Engineer: The target is a DUF86 domain-containing protein from Sulfobacillus: MPKRDNVRTLTHIEEAVQRIKRWTERISHEEFLDDEIRQSAVIRQLEIIGEATGRLTVEFLRAYPNLPWNVMKSMRNLLIHGYDEVDIDMVWTTATTDIPQIHPPLQKLISEVRDG

The starting binder is a nanobody: EVQLVESGGGLVQPGGSLRLSCAASGFTFKKYRMSWVRQAPGKGLEWIGRISSKGLPNYNPSLKSLVTISRDNSKNTLYLQMNSLRAEDTATYYCARAELVSLFAPRDSLESLKYWGQGTTVTVSS

Predicted starting complex, target first:
Amino acid sequence: MPKRDNVRTLTHIEEAVQRIKRWTERISHEEFLDDEIRQSAVIRQLEIIGEATGRLTVEFLRAYPNLPWNVMKSMRNLLIHGYDEVDIDMVWTTATTDIPQIHPPLQKLISEVRDG
Amino acid sequence: EVQLVESGGGLVQPGGSLRLSCAASGFTFKKYRMSWVRQAPGKGLEWIGRISSKGLPNYNPSLKSLVTISRDNSKNTLYLQMNSLRAEDTATYYCARAELVSLFAPRDSLESLKYWGQGTTVTVSS
């Protein structure tokens, strides 16, 4: 039961990561700042990552410390409860720097959980 | 190219008021948080405060009663209103745009301020 639920949750996280990468890979910083539809779409995927990370148990997160689980989980709260403190420049940096950096260890983790 | 140009400095008497302006160009001003920083002669940099893209300010607690930061996104302009000025408020005042921060590391610091204006000098003297 827990392994199946974790694989599904990790797959949701990876799908969100893949969408963010696709939606930001062919545009500039300035183009992103002017594209409100793309901004909203990326923000929603970041919220999904935070929500899904919150469904993983503390025991699971401790077993796989190669991912920055705490900051991934806290993103949702910053996006929802931060009011005007989160600007679009922060969203861009997260989408183009941080999100691509977590993709390879996430893929490795998904493979490990599926094989075990 | 990112440009920030301060104006409005000058000589003011103790107890007086002054409004500084910062004209921004070369970037989408309304999408960025902005900061004011000052440096008194012979002293280090002192952070005054910041204002979010939507106009919500946050201040250095020691200066909060003396300053008001505002912005007009339609004019690409940042403002610093200073009241009840004292001799110790003599300084060069800079506007700045923050370095890129992320949701993984949402911090404000002087090290995060990459683009700075040339500064405008305020002298508080009789």

Analyst: All structures and changes in binding here come from computation, not measurement.

Engineer: Numbering sequentially along each chain, binder V101 in CDR3 rests against target M90. What does V101L do?

Analyst: It is predicted to be tolerated, with no gain, so the starting design remains the incumbent. Leucine also rests against M90, and its extra carbon apparently adds little.

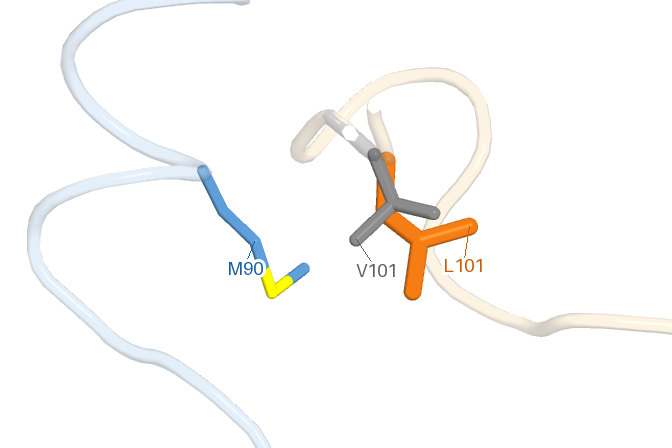
V101L beside target M90, with the old side chain gray, the new one orange and target residues blue. Throughout, dashed lines are the polar contacts of just the one model drawn; a bond that most other predictions lack is treated as absent in the text.

Engineer: What about S102G with F104L? Binder S102 touches target T93 and T94 and hydrogen-bonds to D98, while binder F104 sits among target P68, V71, M75, T94, D98 and I102.

Analyst: The pair scores level with the incumbent and is not kept. Glycine loses the serine's hydrogen bond, but leucine occupies much of the same hydrophobic patch. The binder's backbone now bonds to target D98, and its K30 and K54 form salt bridges with target E30 and D34, possibly offsetting the losses.

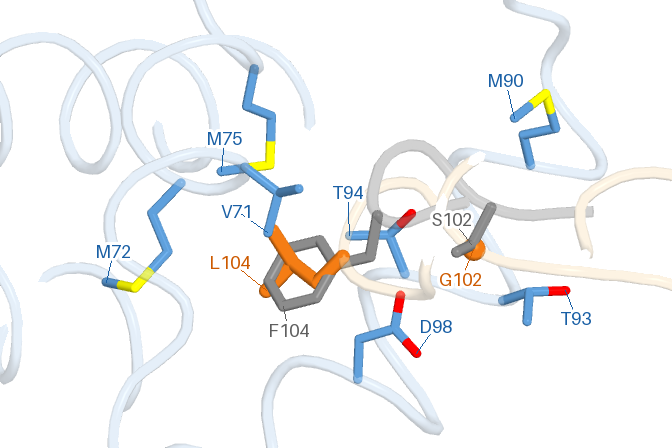
S102G and F104L with target V71, M75, T94 and D98.

Engineer: In CDR1, binder K31 touches target L33, and binder R33 forms a salt bridge with target D87. How do K31R and R33S fare?

Analyst: The calculation finds little difference, and the incumbent stays. Arginine 31 only grazes target H29 and D89. Serine 33 hydrogen-bonds to target D87 and D89, which may compensate for the missing salt bridge.

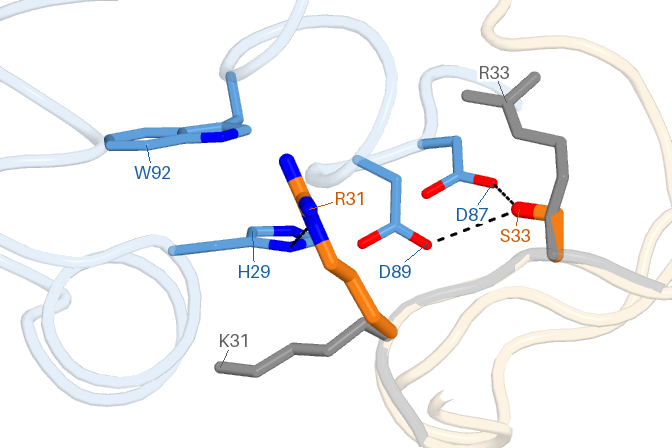
K31R and R33S near target H29, D87 and D89, with the old binder laid onto the new pose.

Engineer: And S52N with F104N? Binder S52 in CDR2 has no consistent partner, while F104 occupies the patch around target V71 and M75.

Analyst: This candidate is predicted to bind worse. It cannot be placed reliably, so its contacts are unknown. A polar amide probably suits that greasy patch poorly, though either substitution could contribute.

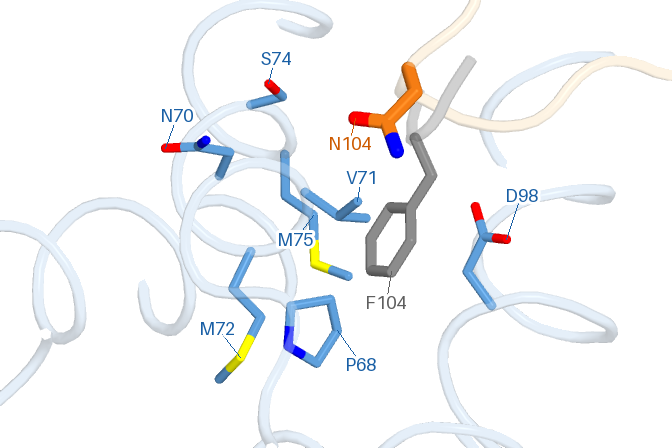
F104N among target P68, V71, M75 and D98.

Engineer: Suppose the same two residues, the unpartnered serine and the phenylalanine in the patch, change through S52Y and F104Y.

Analyst: That comes out behind in the prediction, with an uncertain binding geometry. Burying a hydroxyl at 104 may be costly, or a ring may crowd position 52; the pair does not separate these possibilities.

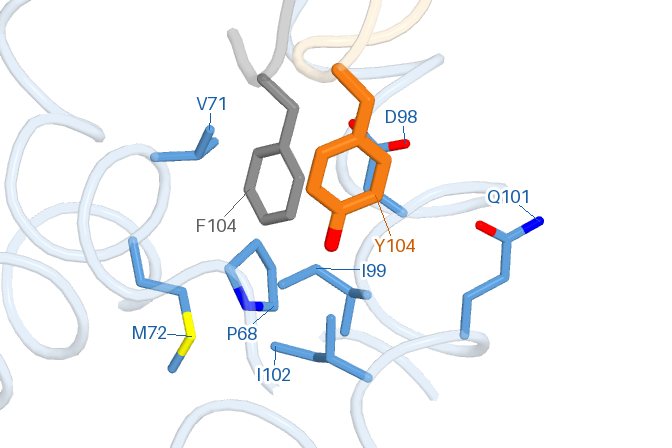
F104Y among target P68, V71, D98 and I102.

Engineer: Binder T28 in CDR1 hydrogen-bonds to target E30. What happens with T28R?

Analyst: It is predicted to be strongly advantageous and becomes the incumbent. Arginine forms salt bridges with both E30 and D34 on a target helix, so its length and positive charge likely suit this acidic pair. Binder K31 and S52 also gain hydrogen bonds to the target backbone, at L33 and D84 respectively.

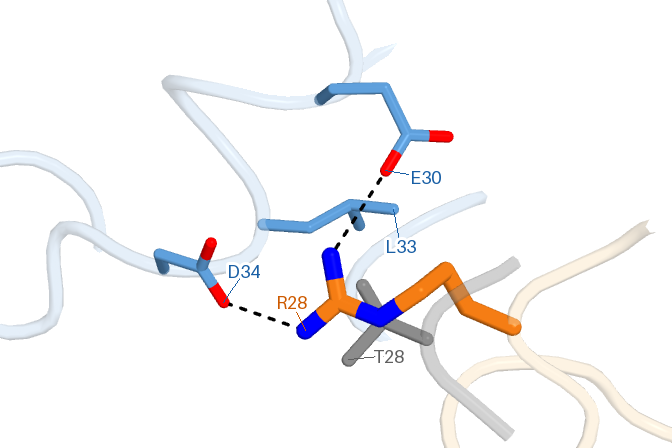
T28R with target E30, L33 and D34.

Engineer: On that background, how about R50E with P106D? Binder R50 in CDR2 brushes target E85, and P106 in CDR3 lies against target L78.

Analyst: The calculation heavily disfavors the pair and yields no dependable placement. Glutamate may be repelled by target E85, while aspartate would put a charge beside a leucine and remove proline's restraint on the loop.

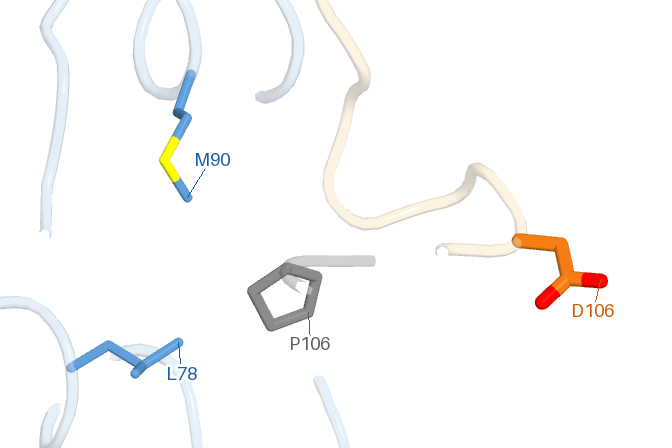
P106D near target L78 and M90, with the variant laid onto the earlier design's pose.

Engineer: Binder K54 touches target Y83 and D84 and hydrogen-bonds to the V86 backbone. Binder L56 lies against target D84 and E85. What do K54L and L56K do?

Analyst: They score below the incumbent. The binder shifts, leaving leucine 54 just brushing target L33 and lysine 56 just brushing target V86. Despite new contacts elsewhere, binder R28 loses its bridge to target D34. Lysine 54 may have helped hold CDR2 on the target loop.

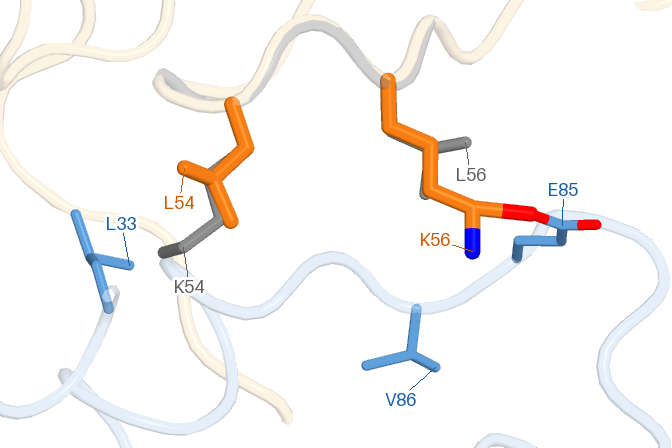
K54L and L56K near target L33, E85 and V86, with the old binder laid onto the new pose.

Engineer: What about F104L alone? The binder's phenylalanine now touches target M72 as well as its earlier partners.

Analyst: It is predicted to be severely damaging, and no trustworthy arrangement emerges. Leucine was tolerated alongside S102G, before T28R, so its effect seems to depend on context. Perhaps glycine let the loop adjust around the smaller side chain.

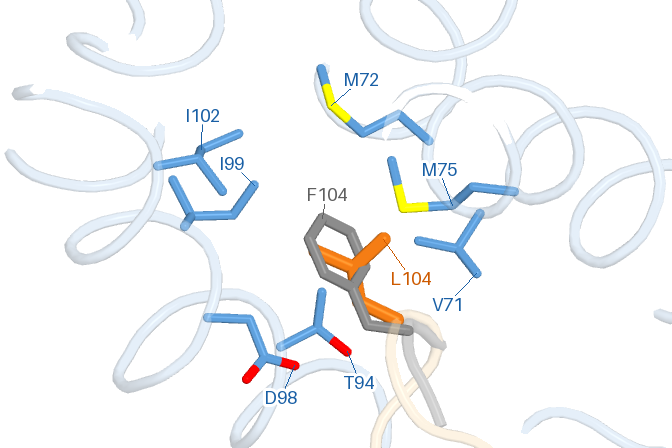
F104L among target V71, M72, M75 and I102.

Engineer: Binder Y32 contacts target D89, and binder V101 contacts target M90. How does Y32F with V101I compare?

Analyst: It comes out far ahead in the prediction, and both substitutions are carried forward. Phenylalanine keeps target D89 and adds H29 and L33, isoleucine stays on M90, and binder R50 gains a salt bridge with target E85. Losing the hydroxyl may let the ring settle against the helix, but isoleucine could also contribute.

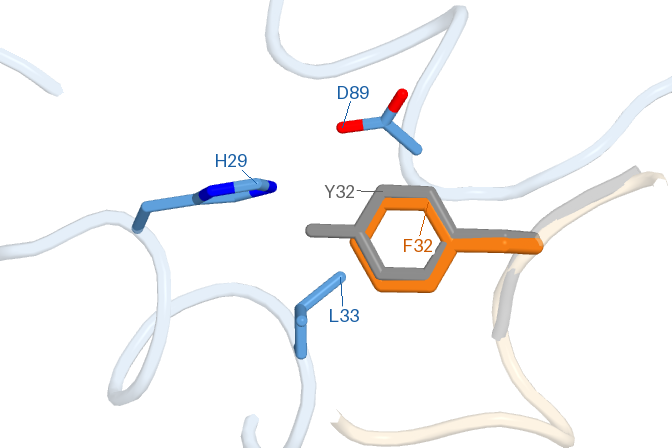
Y32F with target H29, L33 and D89.

Engineer: And K54F with P106M? Binder K54 still engages target Y83, D84 and the V86 backbone, and binder P106 meets target L78.

Analyst: This candidate is predicted to bind much worse, with a position too uncertain to read contacts from. Phenylalanine cannot supply lysine's side-chain hydrogen bond, and methionine may loosen CDR3. Either could explain the drop.

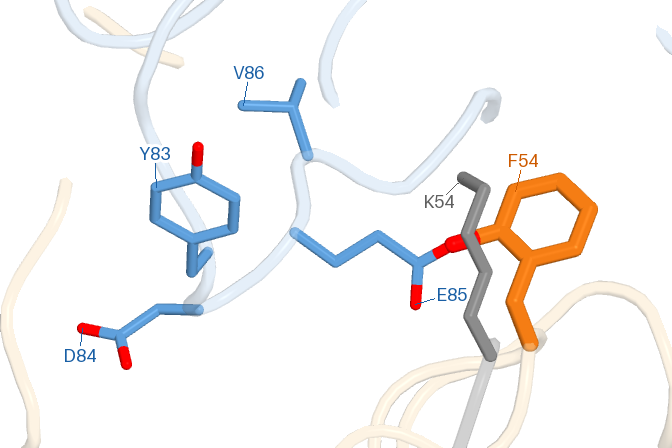
K54F beside target Y83, D84, E85 and V86.

Engineer: Binder L103 nestles among target M75, L78, L79, V86 and T94, with a backbone hydrogen bond to T94. What does L103W do?

Analyst: It scores far below the incumbent, and the prediction settles on no clear binding mode. Tryptophan is probably too bulky for the space leucine fills.

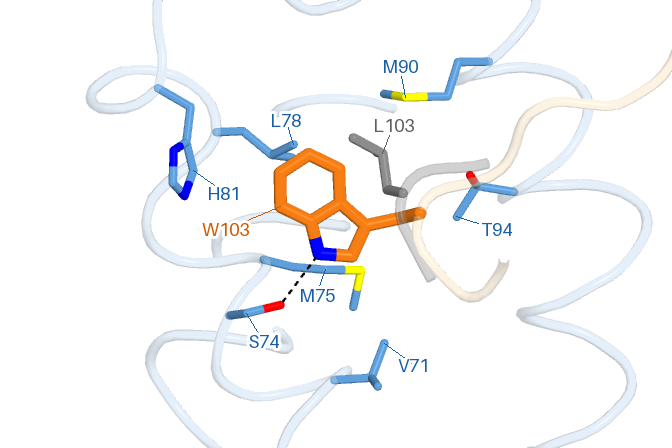
L103W among target M75, L78, M90 and T94.

Engineer: Consider L56K with L100G. Binder L56 lies against target D84 and E85, while L100 in CDR3 hardly reaches target T93.

Analyst: The pair is favored by the calculation and becomes the incumbent. Lysine keeps both neighbors and forms salt bridges with them, although binder R50 loses its own bridge to E85. Glycine remains marginal at T93. Charge matching is a plausible reason, though glycine's effect is not isolated. Lysine 56 made no such bridges alongside K54L, so it may need K54 nearby.

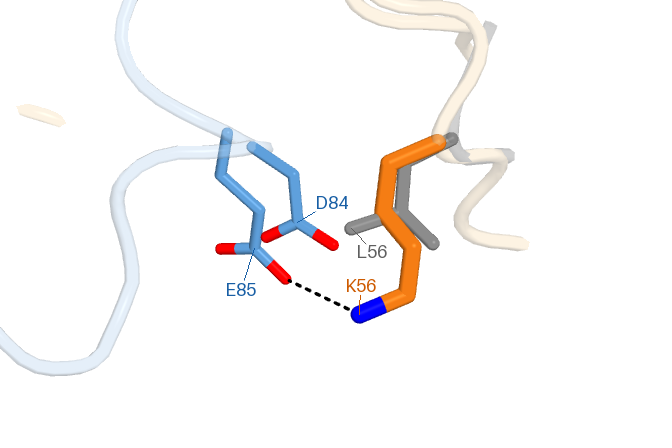
L56K with target D84 and E85.

Engineer: Binder N58 in CDR2 only skims target E85. What about N58R?

Analyst: It is predicted to be tolerated without improving anything, so it is not retained. Arginine forms a salt bridge with target E85, and binder R50 regains its bridge too. With binder K56 already there, further positive partners may add little.

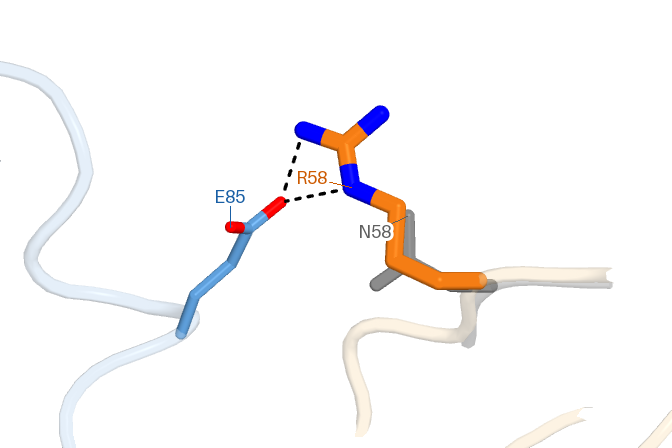
N58R beside target E85.

Engineer: How does L103F fare, replacing the binder leucine surrounded by target M75, L78, L79, V86 and T94?

Analyst: The calculation disfavors it. Phenylalanine keeps those contacts and adds target M90, but binder P106 comes away from target L78, and binder R33 fits less closely against target D87. As with tryptophan, extra bulk may disturb the fit.

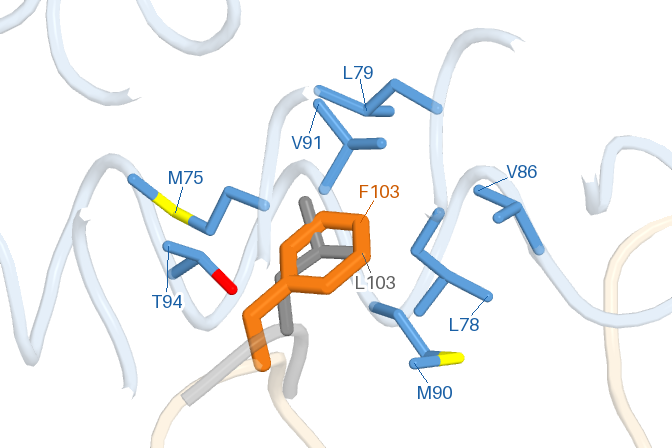
L103F among target M75, L78, L79, V86 and M90.

Engineer: What about R33A with L103I? Binder L103 fills that same pocket, and binder R33 bridges to target D87 and hydrogen-bonds to the E85 backbone.

Analyst: Together they are predicted to be damaging. Alanine scarcely reaches D87, isoleucine loses target V86, and binder F104 and P106 lose target I102 and L78 respectively. Both the missing polar contacts and the altered branching could matter.

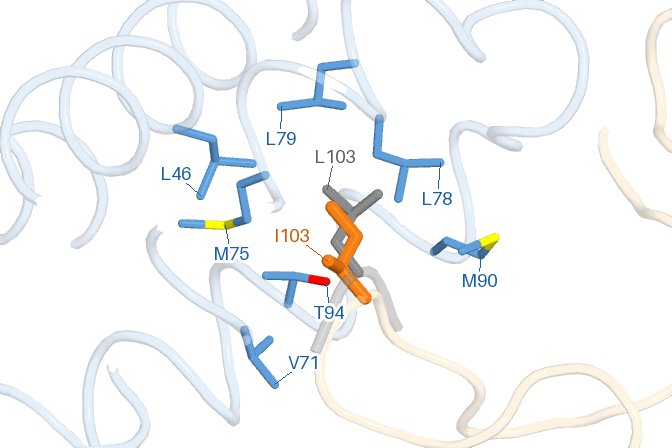
L103I among target M75, L78, L79 and T94.

Engineer: And F32Y with R33A? Binder F32 touches target H29, L33 and D89, while binder R33 holds target D87 and the E85 backbone.

Analyst: This candidate scores below the incumbent. Tyrosine loses target L33, and alanine gives up the salt bridge and hydrogen bond. Both candidates containing R33A fall behind, whereas the one with R33S held level, suggesting that position 33 benefits from a polar link to D87. None changes that position alone.

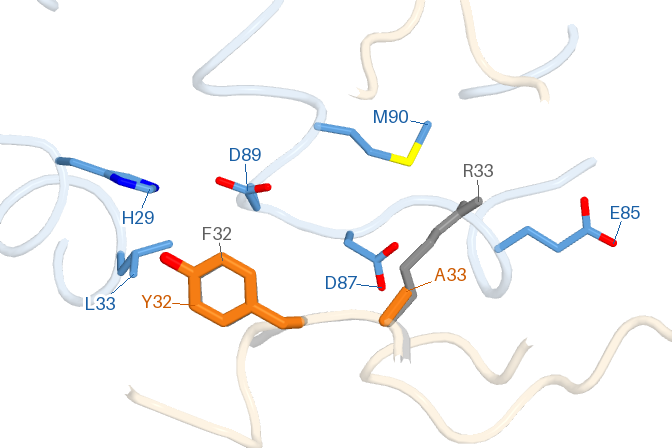
F32Y and R33A with target H29, L33, E85, D87 and D89.

Engineer: Which design is best overall?

Analyst: The incumbent carrying T28R, Y32F, L56K, L100G and V101I. It is predicted to bind far better than the start, with a confidently modelled interface. Its sequence is: EVQLVESGGGLVQPGGSLRLSCAASGFRFKKFRMSWVRQAPGKGLEWIGRISSKGKPNYNPSLKSLVTISRDNSKNTLYLQMNSLRAEDTATYYCARAEGISLFAPRDSLESLKYWGQGTTVTVSS

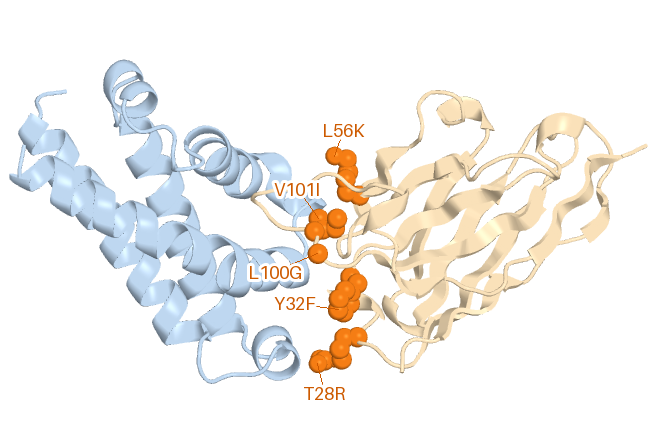
The final complex, with the target pale blue, the binder pale orange and side chains that differ from the start as orange spheres.

Engineer: What does this target want from a binder?

Analyst: The predictions favor a closely fitted hydrophobic CDR3, with positive charges in CDR1 and CDR2. Binder L103 suits the pocket around target M75, L78 and L79, and binder F104 covers the patch around target V71 and I102. Beside them, binder I101 and P106 meet target M90 and L78, while position 100 needs no side chain.

In CDR1, they favor arginine at 28, reaching target E30 and D34, which is the one gain traced to a single substitution. Paired changes also support phenylalanine at 32 against target H29 and L33, and a polar partner for target D87 at 33. In CDR2, they favor lysines at 54 and 56, engaging the backbone and acidic side chains of target Y83 through V86.

They argue against larger rings at binder 103 and against shrinking 104 on its own. Less certainly, because the substitutions came in pairs, they disfavor polar groups at 104, hydrophobic residues at 54, alanine at 33, an acid at 50 and replacing proline 106. Extra contacts alone do not ensure better predicted binding: more salt bridges to target E85 bring no gain, and a side chain that touches more can cost its neighbors their fit.